# Shaping a minibinder for a plasmid stabilization protein

Our target is a plasmid stabilization system protein from the Patescibacteria group, or possibly one domain of it. The site spans helices, a strand and loops, with arginines and lysines alongside hydrophobic residues.

Here is the target: MYIIKFTPTGKKDFESLPNNIKKRVQEKLRSNALLPNPLIRAKPLVDLPPSTHRFRIGKYRASFYIENKIIFIERLETRGRAYQR

And here is our starting binder, 80 residues long: SERRFLRRIDNLGVRNGLSKRDINDIIDAADNIANAVANGQSAAAIQFLIDEFINTMRKAASPSTVEQGIAILEEFLREQ

Backbone model:
Amino acid sequence: MYIIKFTPTGKKDFESLPNNIKKRVQEKLRSNALLPNPLIRAKPLVDLPPSTHRFRIGKYRASFYIENKIIFIERLETRGRAYQR
Amino acid sequence: SERRFLRRIDNLGVRNGLSKRDINDIIDAADNIANAVANGQSAAAIQFLIDEFINTMRKAASPSTVEQGIAILEEFLREQ
């Protein structure tokens, strides 16, 4: 079981979201954190340190890294055109 | 390929009149399977994600549409 925290940048991204989107993001992140291994729902990243993985939440992408069973959300972006290529 | 797999699932949802929210949930579930396969996750982890995909489709779509989604998934998995 994991804990979700936002880095300063991730918190700024999260706080900029409409309230209904904040709620959906929180629900999805909580669901992911309850898994024994949250990484089964994540895509590995190679060129975005300190983030090592990314969650997909609809059109949003949450890049993150893990330390001591804490998932640190670094960015939360709407760059969701990748699957269409 | 993963992109073709996800595009086929998206097109299936659109053709069958699913809401944007439901299509997004289905695509999220499908993408998790593709990533797990590419990352060499265990058979148990992949099966858990397959079950989530099927359940997500059943909540949103007719049995016929669910069957088509399963067929698309099976084709993708066979190619891996």
């Amino acid at each position: 079981m994991y804990i979700i925290k936002f880095t300063p940048t991730g918190k700024k991204d999260f706080e900029s979201l409409p309230n209904n989107i904040k709620k959906r993001v929180q629900e999805k992140l909580r669901s992911n954190a309850l898994l024994p291994n949250p990484l089964i729902r994540a895509k590995p990243l190679v060129d975005l340190p300190p983030s090592t993985h990314r969650f997909r939440i609809g059109k949003y992408r949450a890049s993150f890294y893990i330390e001591n069973k804490i998932i640190f959300i670094e960015r939360l972006e709407t760059r969701g055109r990748a699957y269409q290529r | 390929s993963e992109r073709r797999f996800l595009r086929r699932i998206d097109n299936l949802g659109v053709r069958n009149g699913l809401s944007k929210r439901d299509i997004n949930d289905i695509i999220d579930a499908a993408d998790n399977i593709a990533n797990a396969v590419a990352n060499g996750q265990s058979a148990a982890a992949i099966q858990f994600l397959i079950d989530e995909f099927i359940n997500t489709m059943r909540k949103a779509a007719s049995p016929s549409t669910v069957e088509q989604g399963i067929a698309i998934l099976e084709e993708f998995l066979r190619e891996q």

Every structure and every effect on binding here comes from computation, with nothing measured at the bench. Each step makes replacements in the best binder so far, which we call the baseline.

## The end of helix 2 and its loop

We begin with N39Q, at a binder asparagine resting against target P44. The modelled interaction gets stronger, and this becomes the baseline. Glutamine keeps that contact, while binder D28 gains one with target I57, so the longer side chain may help the helix settle.

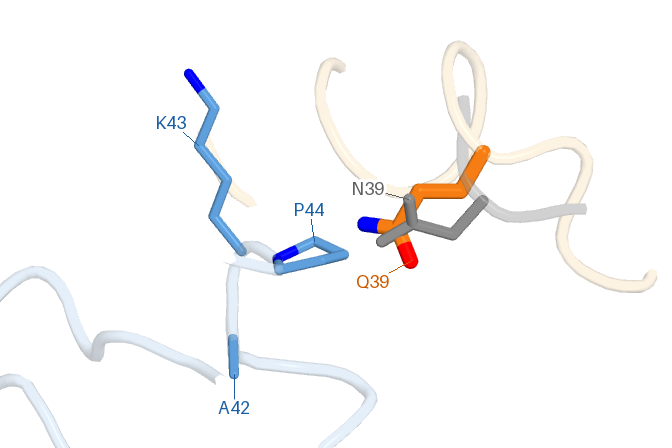
N39Q beside target A42, K43 and P44, with the old side chain gray, the new one orange and target residues blue. Throughout, dashed lines are the polar contacts of just the one model drawn; the text counts only contacts that most of the models share.

Next comes N24D/Q41F. Binder N24 lies against target G58, and Q41, in the loop, grazes target L39 and I40. Computed binding goes up sharply, and we carry both forward. Aspartate stays against G58, while phenylalanine settles onto L39 and I40. Covering those hydrophobic residues plausibly helps, but so might the added negative charge.

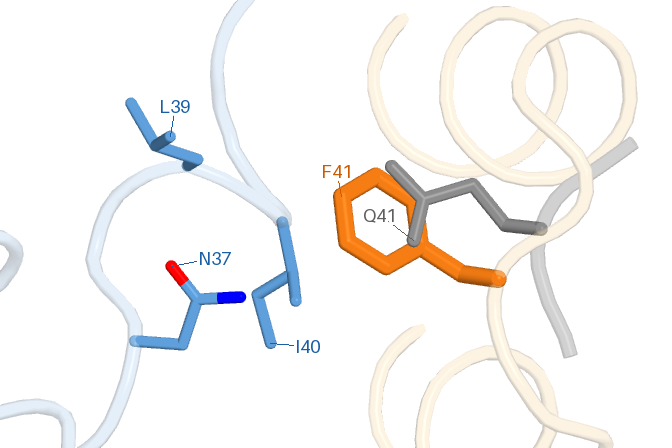
Q41F with target N37, L39 and I40.

## The faces of helices 2 and 3

In I27V/D31R, both original residues meet target R56, I27 only lightly. The pair is predicted to bind far worse. The binder can no longer be placed reliably; repulsion between the new arginine and R56 is a reasonable guess at why.

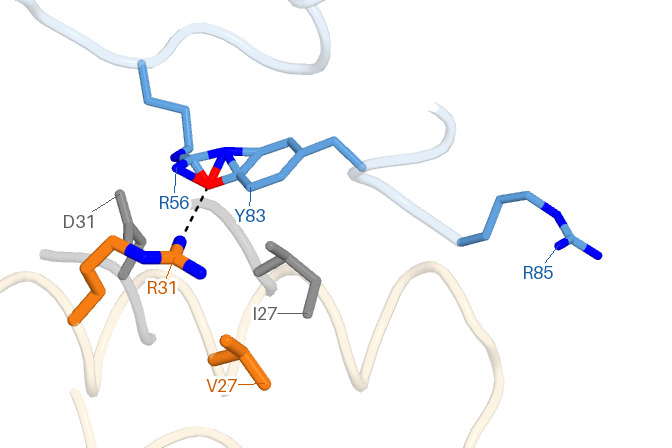
I27V/D31R with target R56, Y83 and R85.

On helix 3, L49V shortens a leucine that touches target I40. Computed binding drops steeply. Valine still reaches I40, but binder F48 no longer does, suggesting that leucine supports its neighbor's fit.

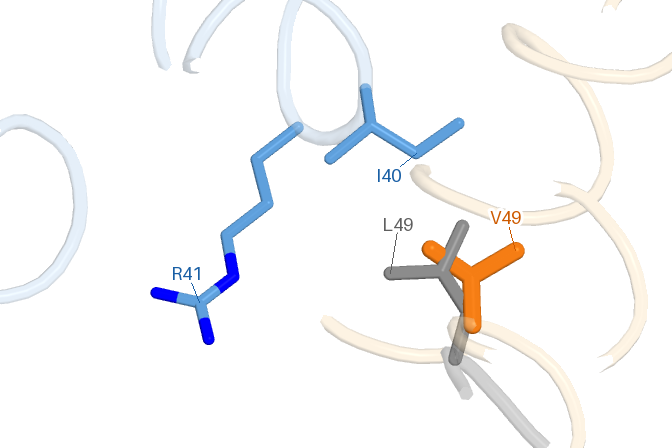
L49V near target I40 and R41.

Now take D31E/L49I, where the old residues contact target R56 and I40, respectively. This is far inferior by the score. Glutamate forms a salt bridge with R56 and isoleucine still meets I40, but binder D24, D25 and D28 lose their respective contacts with target G58, K28 and I57. Even conservative replacements can apparently shift a helix.

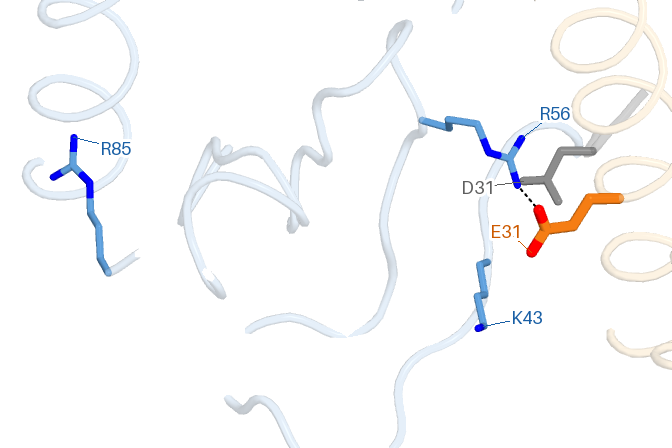
D31E with target K43, R56 and R85.

## Helix 1, then back across the site

D10E changes a helix 1 residue with no lasting target contact. It is predicted to be harmless but no help, so the baseline stays. Glutamate finds no partner either.

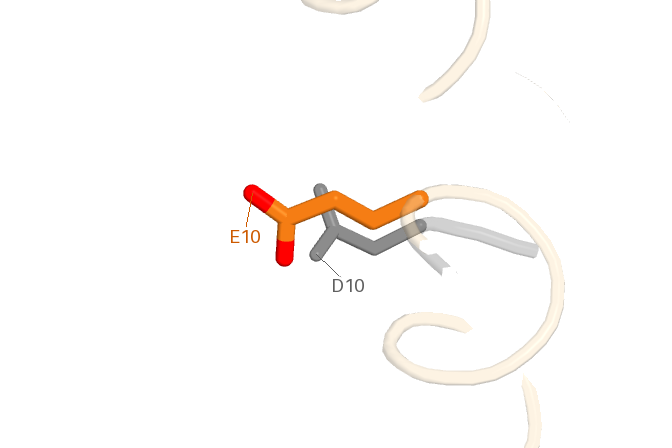
D10E, with no target residue close enough to draw.

With I27Q/N35W, we replace residues that brush target R56 and lean on target K43, respectively. The modelled interaction gets much weaker, and no dependable arrangement emerges. Tryptophan may be too bulky, or losing isoleucine may unsettle the binder's own fold.

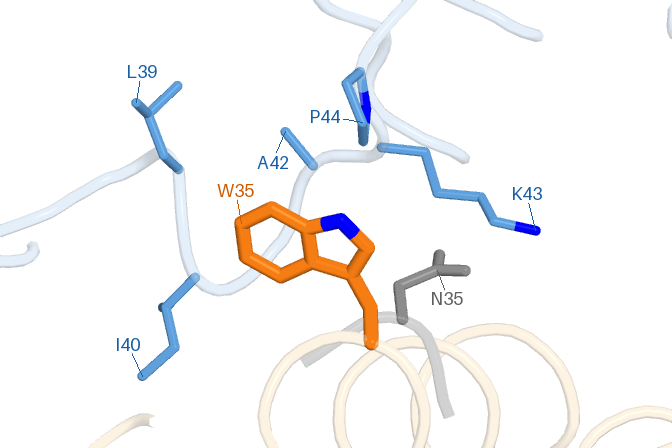
N35W among target L39, I40, A42, K43 and P44.

N35H/E52R changes that same neighbor of target K43, plus a helix 3 glutamate paired with target R41. Computed binding falls a long way, and the binder's position becomes uncertain. Facing arginine with arginine is probably costly, though histidine may share the blame.

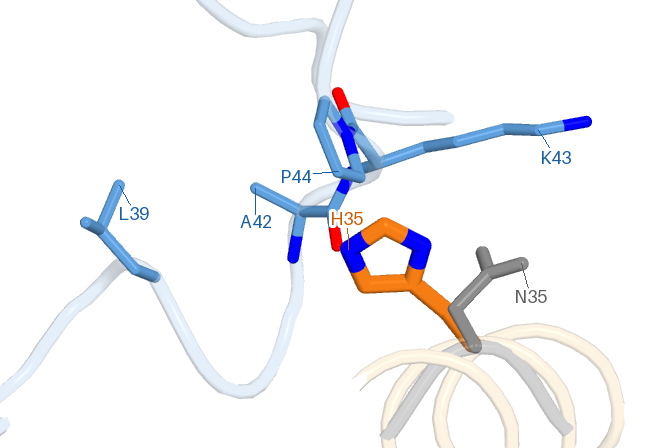
N35H laid onto the earlier design's pose, near target L39, A42, K43 and P44.

## The start of helix 2 and the surrounding contacts

Consider R21Q/A71E. Binder R21 lies against target R24, positive beside positive, while A71 on helix 4 has no regular target partner. Computed binding holds about level, and we keep neither replacement. Glutamine still touches R24, so the like charges perhaps cost little.

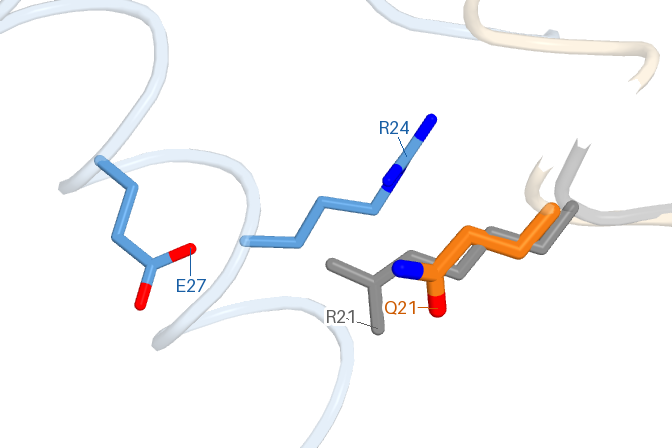
R21Q near target R24 and E27.

R21D/F41Y reverses the charge beside target R24 and adds a hydroxyl to the ring covering target L39 and I40. By the score it roughly ties with the baseline, which stays. Aspartate bridges to R24, while tyrosine retains only I40. A gain and a loss may cancel, or both may be small.

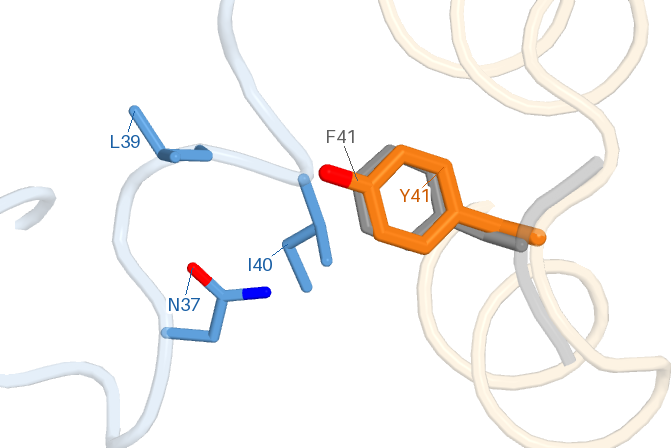
F41Y with target N37, L39 and I40.

Our next step is L6V/D28V. Binder L6, on helix 1, makes no persistent target contact. D28 forms salt bridges with target R24, K28 and R56, touches I57 and hydrogen-bonds to the G58 backbone. The pair is predicted to be very harmful, leaving no trustworthy placement. Valine cannot make those polar contacts, a likely cause, although L6V is not tested alone.

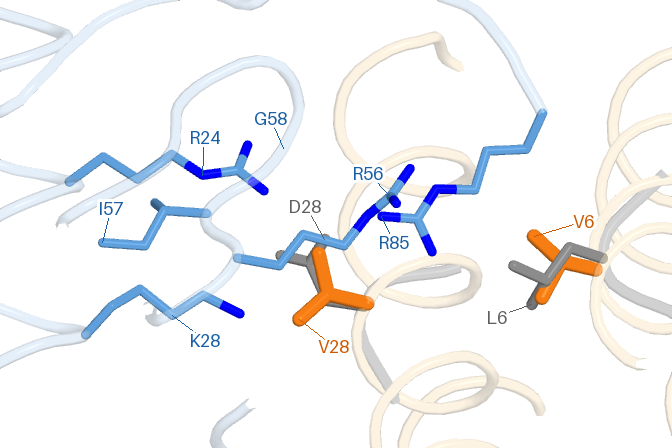
L6V/D28V laid onto the earlier design's pose, with target R24, K28, R56, I57 and G58.

I27V/F48D trims the isoleucine grazing target R56 and replaces the helix 3 ring lying on target L35 and I40. The modelled interaction weakens greatly. Aspartate holds no stable contact, and binder F41 loses target L39. A charge probably suits this oily patch poorly, though I27V may contribute.

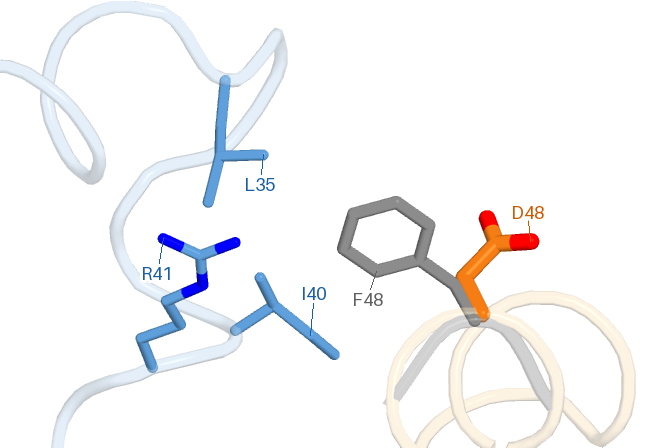
F48D with target L35, I40 and R41.

What about D25E, which lengthens an acid bridging target R24 and K28? Predicted binding is essentially unchanged, as is our baseline. Both bridges survive, and binder D24 gains one to target R24 without evident benefit. Either acid seems to serve.

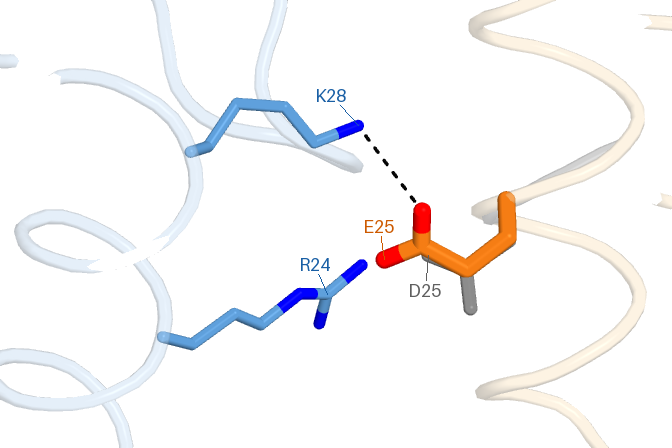
D25E beside target R24 and K28.

D28S/F48D replaces both the acid engaging target R24, K28 and R56 through G58, and the ring on target L35 and I40. It is predicted to bind much worse. No convincing bound position remains, plausibly because polar and hydrophobic anchors disappear together.

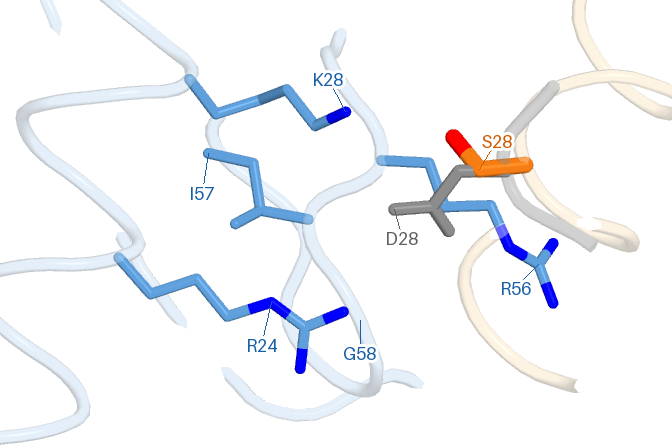
D28S with target R24, K28, R56, I57 and G58.

In K20E/R21Y, the binder's lysine has no consistent partner, and its arginine sits against target R24. The result is superior by the score and becomes our baseline. Binder E20 and D24 both form salt bridges with target K59, while tyrosine rests on target R24 and hydrogen-bonds to target N20. These added contacts probably explain the gain, but we cannot divide the credit.

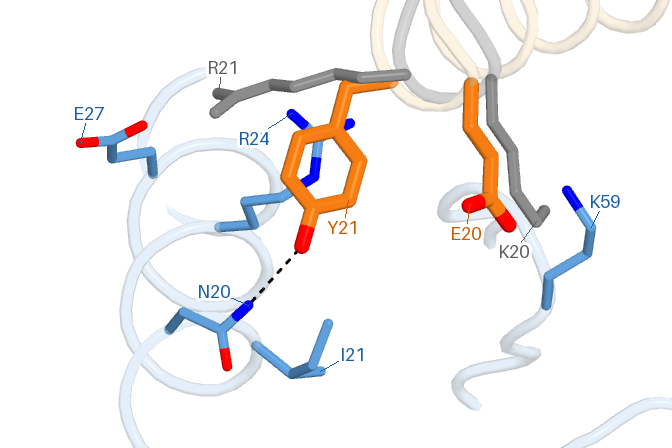
K20E/R21Y with target N20, I21, R24, E27 and K59.

## The middle of the interface

N35D/F48W alters the binder's contact with target K43 and enlarges the ring on target L35 and I40. Computed binding goes down heavily. Yet those contacts persist, and tryptophan also reaches target R41, so the contacts do not explain this loss.

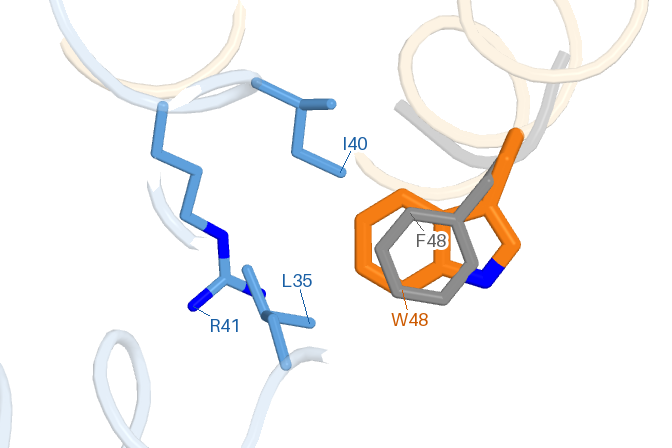
F48W with target L35, I40 and R41.

D31Y/I70R replaces an acid paired with target R56 and a helix 4 isoleucine lacking steady target contact. This is inferior by the score. Tyrosine touches R56 without the salt bridge, and binder D28 loses its bridge to target K28. Lost charge pairing may be responsible, or arginine may disturb helix 4.

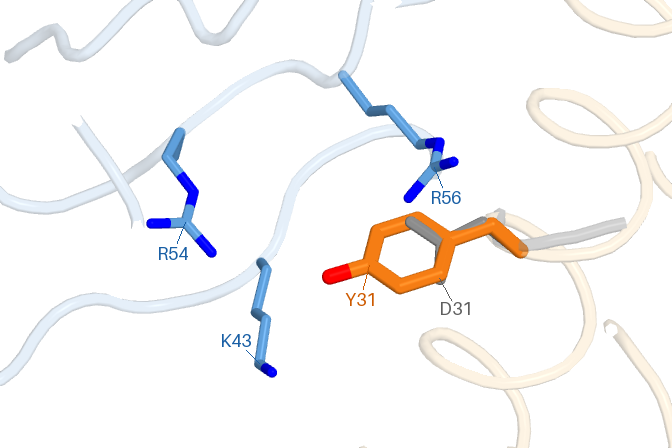
D31Y near target K43, R54 and R56.

In N32D/F48I, the original asparagine meets target R41, and the ring covers target L35 and I40. The modelled interaction gets far weaker. Aspartate bridges to target K28 and R41, but binder D25 and D28 lose their bridges to K28, and D31 its bridge to target R56. Isoleucine makes no lasting contact. The new acid may compete with its neighbors just as hydrophobic coverage shrinks.

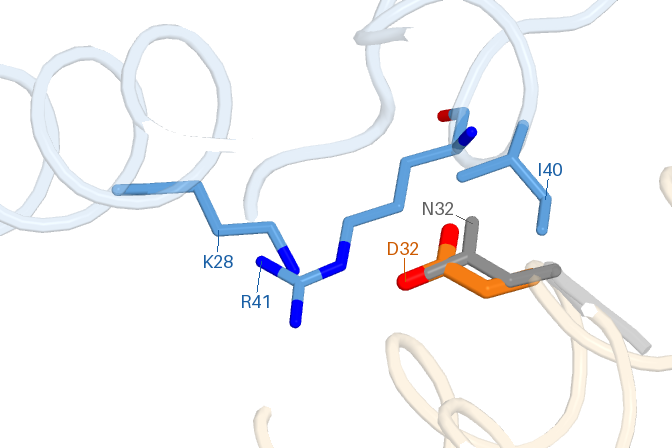
N32D with target K28, I40 and R41.

## The whole interface

The best design overall carries K20E/R21Y/N24D/N39Q/Q41F and is predicted to bind far better than the start.

Its sequence is: SERRFLRRIDNLGVRNGLSEYDIDDIIDAADNIANAVAQGFSAAAIQFLIDEFINTMRKAASPSTVEQGIAILEEFLREQ

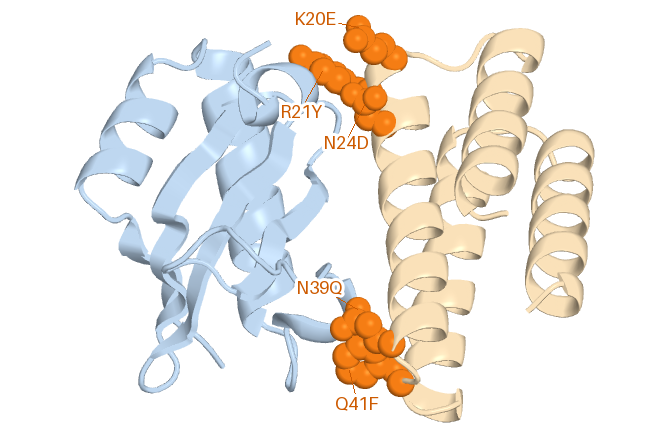
The final complex, with the target pale blue, the binder pale orange and side chains that differ from the start as orange spheres.

So what does this target want? The predictions favor an acidic face on binder helix 2: E20 and D24 toward target K59, either acid at position 25 toward target R24 and K28, and D28 and D31 toward target R56. Binder E52 adds a bridge from helix 3 to target R41. At the edges, they favor binder Y21, in company with E20, and Q39, which in the final model touches target P44 and hydrogen-bonds to the backbone of target A42.

They also favor hydrophobic cover for target L35, L39 and I40, supplied by binder F41, F48 and L49.

The cautions are less certain, since most come from paired replacements. The predictions argue against shortening binder L49 to valine, putting arginine at binder positions 31 or 52, or replacing binder I27, D28, D31, N35 or F48. And they favor keeping the existing salt bridges and hydrophobic contacts together over gaining a new bridge at their expense.